User: The target is a DUF3168 domain-containing protein from Motilimonas pumila: MAFNIEAFLKDTNSDLNLDSISRIVSEYVPYAKVHFDEGCPPFIDKHIKVTVSETDFGEAGDWTADVLLESGELVNQCAKEALLADGSNRIDIKEIGMVQARVRVYFRSDDEQKYTNTMIDLMSFLESIPNAAVYDSNQNKFVE
The starting antibody Fv, numbered sequentially along each chain, is: VH: EVQLQESGPSLVKPSQTLSLTCSVTGDSVSRGRRSWIRKFPGNKLEYMGYIYSEEFIFYHPSLKSRISITRDTSKNQYYLQLNSVTTEDTATYYCASYRLSVWGAGTTVTVSS VL: DIVLTQSPATLSVTPGDSVSLSCRASQSIVQHLHWYQQKSHESPRLLIKYVNILESGIPSRFSGSGSGTDFTLSINSVETEDFGMYFCQQSKTLNYTFGGGTKLEIK

Structure prediction before any mutation:
Amino acid sequence: MAFNIEAFLKDTNSDLNLDSISRIVSEYVPYAKVHFDEGCPPFIDKHIKVTVSETDFGEAGDWTADVLLESGELVNQCAKEALLADGSNRIDIKEIGMVQARVRVYFRSDDEQKYTNTMIDLMSFLESIPNAAVYDSNQNKFVE
Amino acid sequence: EVQLQESGPSLVKPSQTLSLTCSVTGDSVSRGRRSWIRKFPGNKLEYMGYIYSEEFIFYHPSLKSRISITRDTSKNQYYLQLNSVTTEDTATYYCASYRLSVWGAGTTVTVSS
Amino acid sequence: DIVLTQSPATLSVTPGDSVSLSCRASQSIVQHLHWYQQKSHESPRLLIKYVNILESGIPSRFSGSGSGTDFTLSINSVETEDFGMYFCQQSKTLNYTFGGGTKLEIK
Repeated sequence: MAFNIEAFLKDTNSDLNLDSISRIVSEYVPYAKVHFDEGCPPFIDKHIKVTVSETDFGEAGDWTADVLLESGELVNQCAKEALLADGSNRIDIKEIGMVQARVRVYFRSDDEQKYTNTMIDLMSFLESIPNAAVYDSNQNKFVE
Repeated sequence: EVQLQESGPSLVKPSQTLSLTCSVTGDSVSRGRRSWIRKFPGNKLEYMGYIYSEEFIFYHPSLKSRISITRDTSKNQYYLQLNSVTTEDTATYYCASYRLSVWGAGTTVTVSS
Repeated sequence: DIVLTQSPATLSVTPGDSVSLSCRASQSIVQHLHWYQQKSHESPRLLIKYVNILESGIPSRFSGSGSGTDFTLSINSVETEDFGMYFCQQSKTLNYTFGGGTKLEIK
């Protein structure tokens, strides 16, 4: 089953951009190919594609994840919906309710659990983002 | 400076439950994944499993029926429980970070009557 | 399970020699191979991750190479503090496995 993990950015003046995110992601998944994709459906904006190969060096991989930097009122609405779905009394509720940007990782299905280590590495990348609230939309819970 | 330290009994009788604690300093136990590894006499290393969250845990298949890994964020500790031990569970037990880059000092557990 | 076979089991050398330690996997692990050192009465120490990435604080005389099923740890000009056990480990699968180790000892 495919799923998303989202880091809502509480810092209103974050310096994160796709280039810096790509560099950081590459440190977390040094065994993967990390490259830009120019917004093919279903993702209409430029984003980062992480590809893990079943074959030797340099081959296109079997499995991919996408890392997206998104902003605007849709992100704010998603943050408010996440707060309601989680339902906990977080100390930072007001800050999350005002976010306008997120870093989102879309994980493709991995029914045979071949890529769990890569998923964990990418979740660790999201947790490394300073002052971010990390939300698991599959479980409707903040993980951090 | 992340530090990990194992604690628990050094001697356990067969059929009993082995319980170990890993105390974490310099980092929150709720961040990242926490592992248990053991080293048998004869220098054989076995990865036992990890906890990432209460809902995201991996156990070695050979241990799955008798192992439990848990954490207590208020104490900044995580735990290993191994049920129904035999003399073959005699080993040095280590807690470690997920990528096995930071290890505890290890604690030797002997299973003997 | 992915079996990692290390050779030789023991390698006797004089300080200053350059050496290579072998690790072979029973199936391809692509680049998910890591090397550890363990000295007597110490915890394992990560040396090299993902075949050839040196861990912070590890001397540059250590290097790694290989891919797929055949991997090598190289030590250029062995120093006295390098004697001990060396293990490879794979992280391609959730069921991490270790090699049986190579003992590096003084001749």
How does it sit?

Advisor: All structures and binding effects here are computed estimates, not measurements. Heavy R33, Y50 and Y98 gather around target I120, on a helix. Heavy Y52 hydrogen-bonds to target E127, and heavy R99 forms a salt bridge with target D121. The light chain touches target P30, Y31, T55 and N117. This design is our reference until a mutant beats it.

User: Is heavy Y52R with light V30I an upgrade?

Advisor: No, a large predicted downgrade. Heavy Y52 lies against target M123 while bonding to E127, and light V30 touches target T55. The mutant cannot be placed reliably. Arginine may poorly replace the ring's packing, but either change could be responsible.

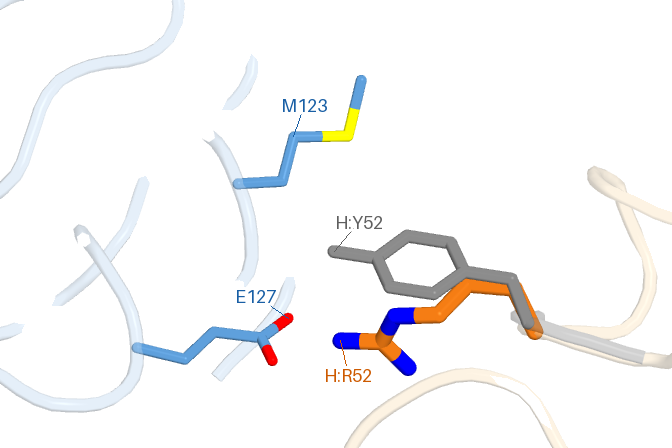
Heavy Y52R overlaid on the reference pose, with the old side chain gray, the new one orange, and target M123 and E127 blue. Here and below, any dashes link polar atoms that lie close in one sampled model; the description keeps to bonds found in a majority of the models.

User: True or false: heavy Y98I with light Y50R would cost some binding.

Advisor: True, predicted binding falls sharply. Heavy Y98 meets target I120, and light Y50 covers target P30 and Y31. No dependable pose remains, perhaps because flat rings suit these largely nonpolar surfaces better.

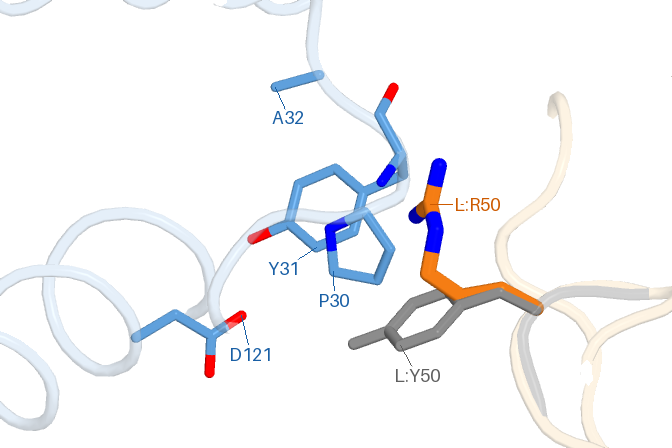
Light Y50R overlaid on the reference pose, with target P30 and Y31.

User: Does heavy R31N improve binding?

Advisor: No, modelled binding is much worse and the pose becomes uncertain. Heavy R31 has no stable target contact in the reference, so contacts don't explain this.

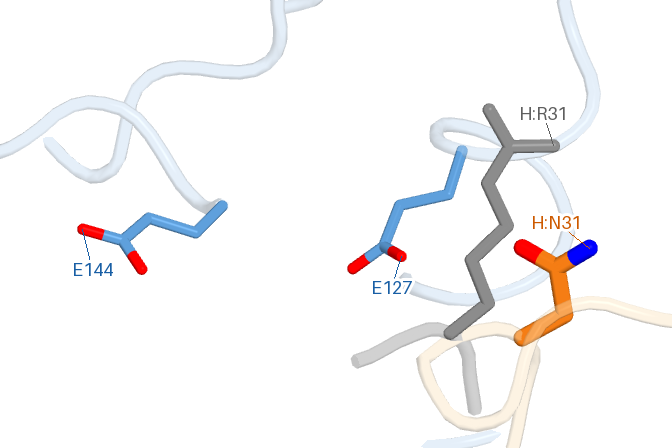
Heavy R31N with target E127 and E144.

User: Is heavy R31H with light V30S an upgrade?

Advisor: No, a predicted downgrade, with no settled pose. Serine offers target T55 less nonpolar surface than valine, and histidine gives up most of arginine's charge; either might matter.

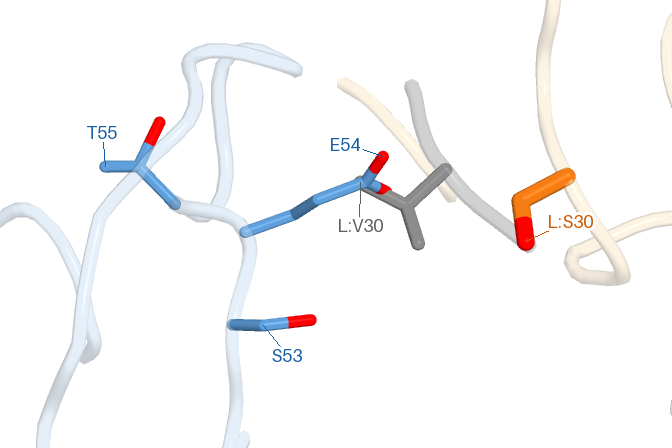
Light V30S with target E54 and T55.

User: True or false: heavy R33K with heavy Y52R would weaken binding.

Advisor: True, a large loss is expected. The original residues contact target I120, M123 and E127, while their replacements cannot be located with confidence. Lysine keeps the charge but lacks arginine's flat tip, so both changes may disturb packing along the helix.

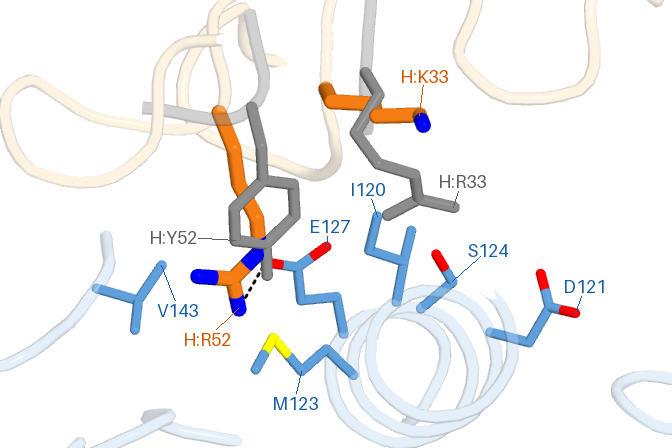
Heavy R33K and Y52R with target I120, M123 and E127.

User: Does heavy R31K with light V30Y improve binding?

Advisor: No, predicted binding is far worse, with no clear placement. Tyrosine might crowd target T55 where valine fits. Keeping a positive charge at heavy 31 is not enough in this pairing.

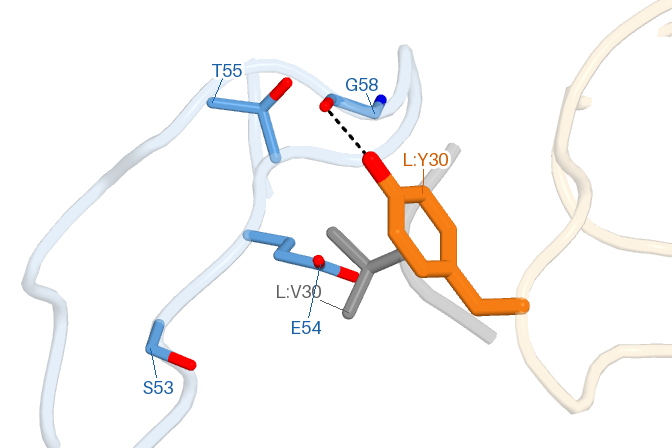
Light V30Y with target E54, T55 and G58.

User: Is heavy S28R with heavy R99K an upgrade?

Advisor: Yes, a predicted upgrade, and both changes enter the reference. Heavy K99 keeps arginine's salt bridge to target D121 and its hydrogen bond to the target Y28 backbone, and adds packing against D121. Heavy 28 has no persistent contact before or after. The shorter lysine may fit more snugly, though its contribution isn't isolated.

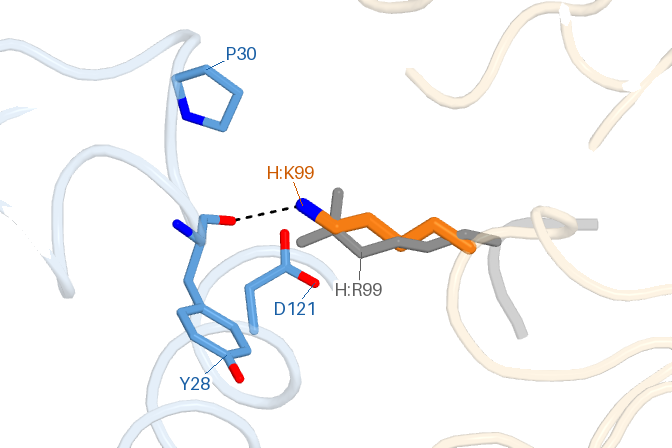
Heavy R99K with target Y28, P30 and D121.

User: True or false: heavy E55L with light Y50L would cost binding.

Advisor: True, computed binding drops steeply, leaving no trustworthy pose. Heavy E55 sits near the similarly charged target D136, but also hydrogen-bonds to target Q139. Losing that bond, or the light chain's ring against target P30 and Y31, may outweigh any relief from repulsion.

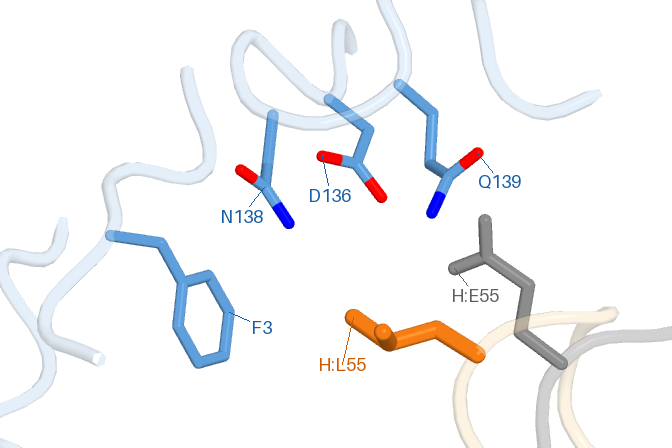
Heavy E55L with target D136 and Q139.

User: Does heavy Y52R with light Y96K improve binding?

Advisor: No, it is predicted to bind far worse, and its pose is unresolved. In the reference, heavy Y52 contacts target I120, M123 and E127, and light Y96 rests on target N117. Flexible, charged side chains may replace these rings poorly, although heavy Y52R again has a partner that could share the blame.

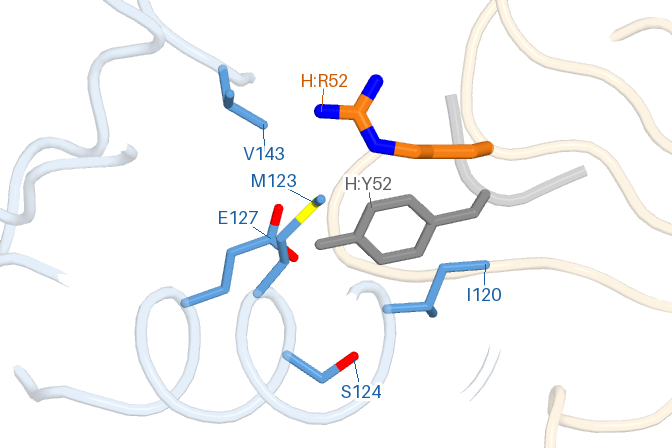
Heavy Y52R overlaid on the reference pose, with target I120, M123 and E127.

User: Is light Y50E alone an upgrade?

Advisor: No, a severe downgrade in the prediction, without a reliable pose. This isolates light 50: a charged glutamate probably cannot reproduce tyrosine's broad contact with the rings of target P30 and Y31.

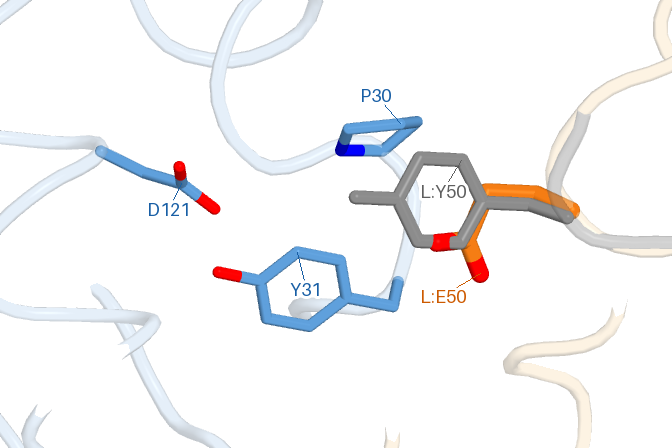
Light Y50E overlaid on the reference pose, with target P30, Y31 and D121.

User: True or false: heavy S30D with heavy K99R would reduce binding.

Advisor: True, modelled binding falls greatly and placement is uncertain. Heavy S30 grazes target E127 and E144, which could repel aspartate. Restoring arginine may also forfeit lysine's packing against target D121.

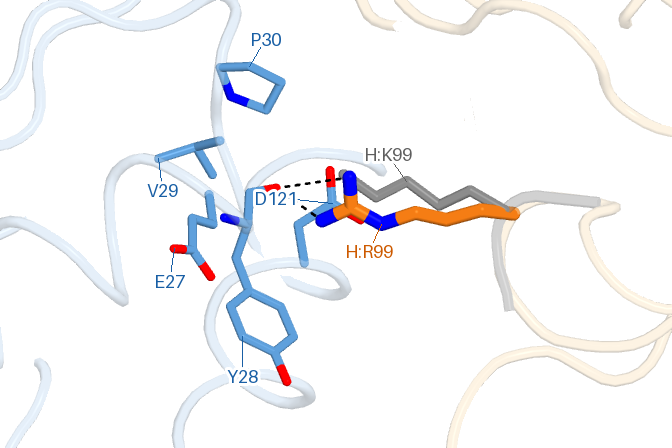
Heavy K99R with target Y28 and D121.

User: Does heavy S30I with heavy Y52W improve binding?

Advisor: No, expected binding is much worse, and no convincing pose emerges. Both replacements are bulkier, and tryptophan lacks tyrosine's hydroxyl for bonding to target E127. Heavy 30 may also prefer something small and neutral, but neither change there comes alone.

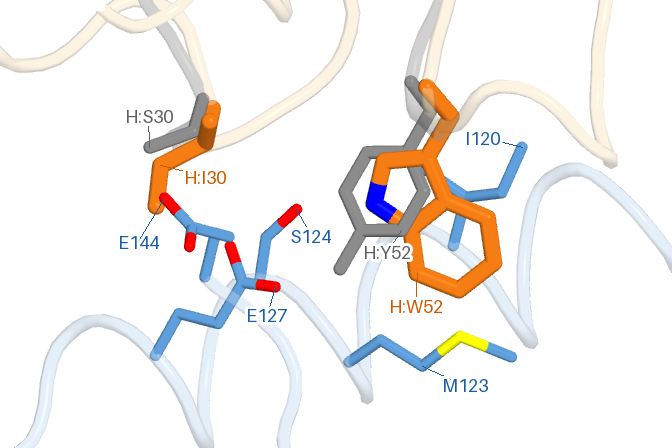
Heavy S30I and Y52W overlaid on the reference pose, with target M123, E127 and E144.

User: Is heavy G32R with heavy S53R an upgrade?

Advisor: Yes, a computed upgrade, and it becomes the reference. Heavy G32 only brushes target S124 and E127, and heavy S53 makes no lasting contact. Now both arginines form salt bridges with target E127, and heavy R53 also pairs with target D136 and lies against V143. Heavy R31 gains a hydrogen bond to the target E144 backbone, while heavy R33 loses a salt bridge to target D121 and heavy E55 its bond to target Q139. Matching this acidic patch with positive charge plausibly outweighs those losses.

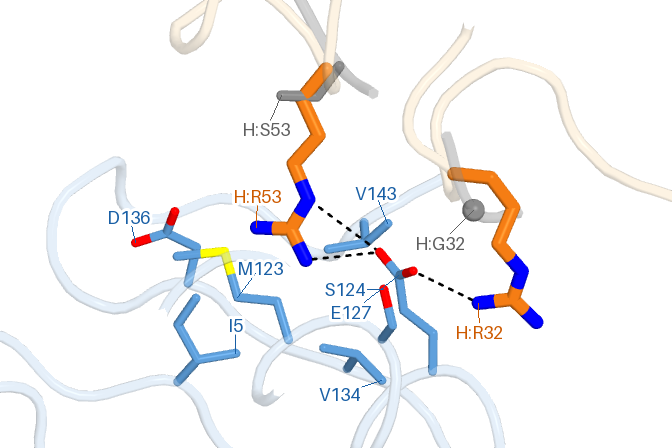
Heavy G32R and S53R with target E127, D136 and V143.

User: True or false: heavy R53Y with light H32G would cost binding.

Advisor: True, the predicted loss is large, with no firm pose. Tyrosine cannot form the salt bridges to target E127 and D136, and glycine removes the ring touching target Y31, so both sites may suffer.

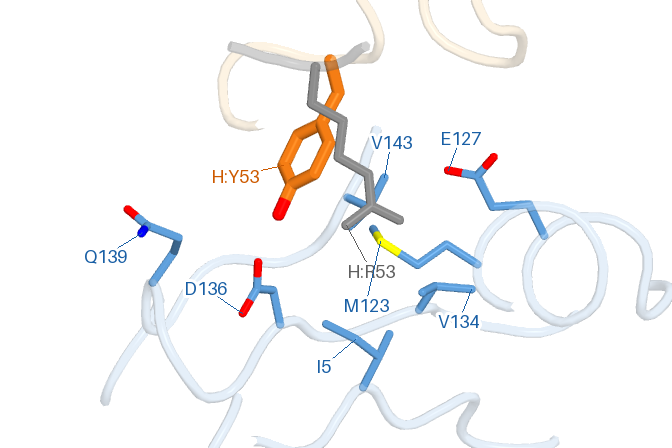
Heavy R53Y with target E127, D136 and V143.

User: Does light L94Q improve binding?

Advisor: Yes, predicted binding improves, and the change joins the reference. Leucine has no consistent target contact, whereas glutamine settles against target T116. Its polar end may suit that threonine's surroundings better.

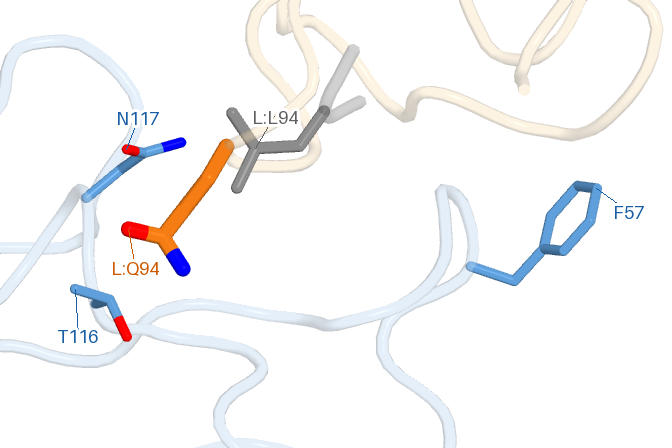
Light L94Q with target F57, T116 and N117.

User: Is heavy R33G with light Y50T an upgrade?

Advisor: No, a major predicted downgrade. Glycine loses heavy R33's hydrogen bond to target N117 and its packing against I120, although heavy Y98 picks up both. Light T50 still touches target P30 and Y31, but light Q31 lets go of target Y31, and heavy K99 loses its packing against target D121. Shrinking either side chain may unsettle its neighbours.

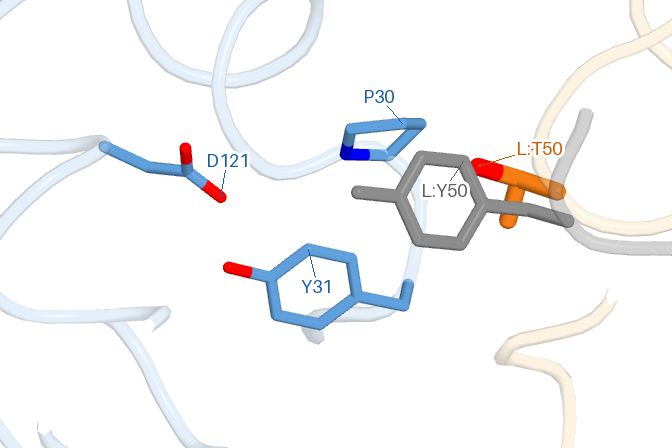
Light Y50T with target P30, Y31 and D121.

User: Which design is best overall?

Advisor: The one carrying heavy S28R, G32R, S53R and R99K with light L94Q: VH: EVQLQESGPSLVKPSQTLSLTCSVTGDRVSRRRRSWIRKFPGNKLEYMGYIYREEFIFYHPSLKSRISITRDTSKNQYYLQLNSVTTEDTATYYCASYKLSVWGAGTTVTVSS VL: DIVLTQSPATLSVTPGDSVSLSCRASQSIVQHLHWYQQKSHESPRLLIKYVNILESGIPSRFSGSGSGTDFTLSINSVETEDFGMYFCQQSKTQNYTFGGGTKLEIK
It is predicted to bind far better than the start, with a confidently modelled interface.

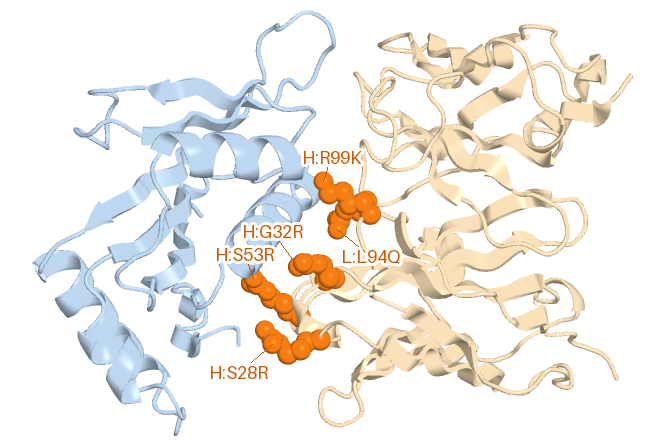
The final complex, with the target pale blue, the binder pale orange and the changed side chains as orange spheres.

User: What does this target want from a binder?

Advisor: The predictions favor aromatic packing along the target helix, with heavy Y50, Y52 and F56 around target I120. Heavy R33 joins them and bonds to target N117, while light Q94 offers a polar side chain to target T116. Light Y50 supplies a ring for the target's P30 and Y31 loop, supported by light Q31 and H32.

They also favor positive charge facing the target's acids: heavy K99 at target D121, and heavy R53 at target E127. Their partner changes may share the credit. In the final model heavy R28 touches target E144, although heavy R32 no longer shows its salt bridge.

The clearest changes to avoid are light Y50E and heavy R31N, the latter a reminder that a residue can matter without an evident contact. Paired changes argue more tentatively against replacing heavy Y52, heavy S30 or light V30, or stripping away the side chain of heavy R33.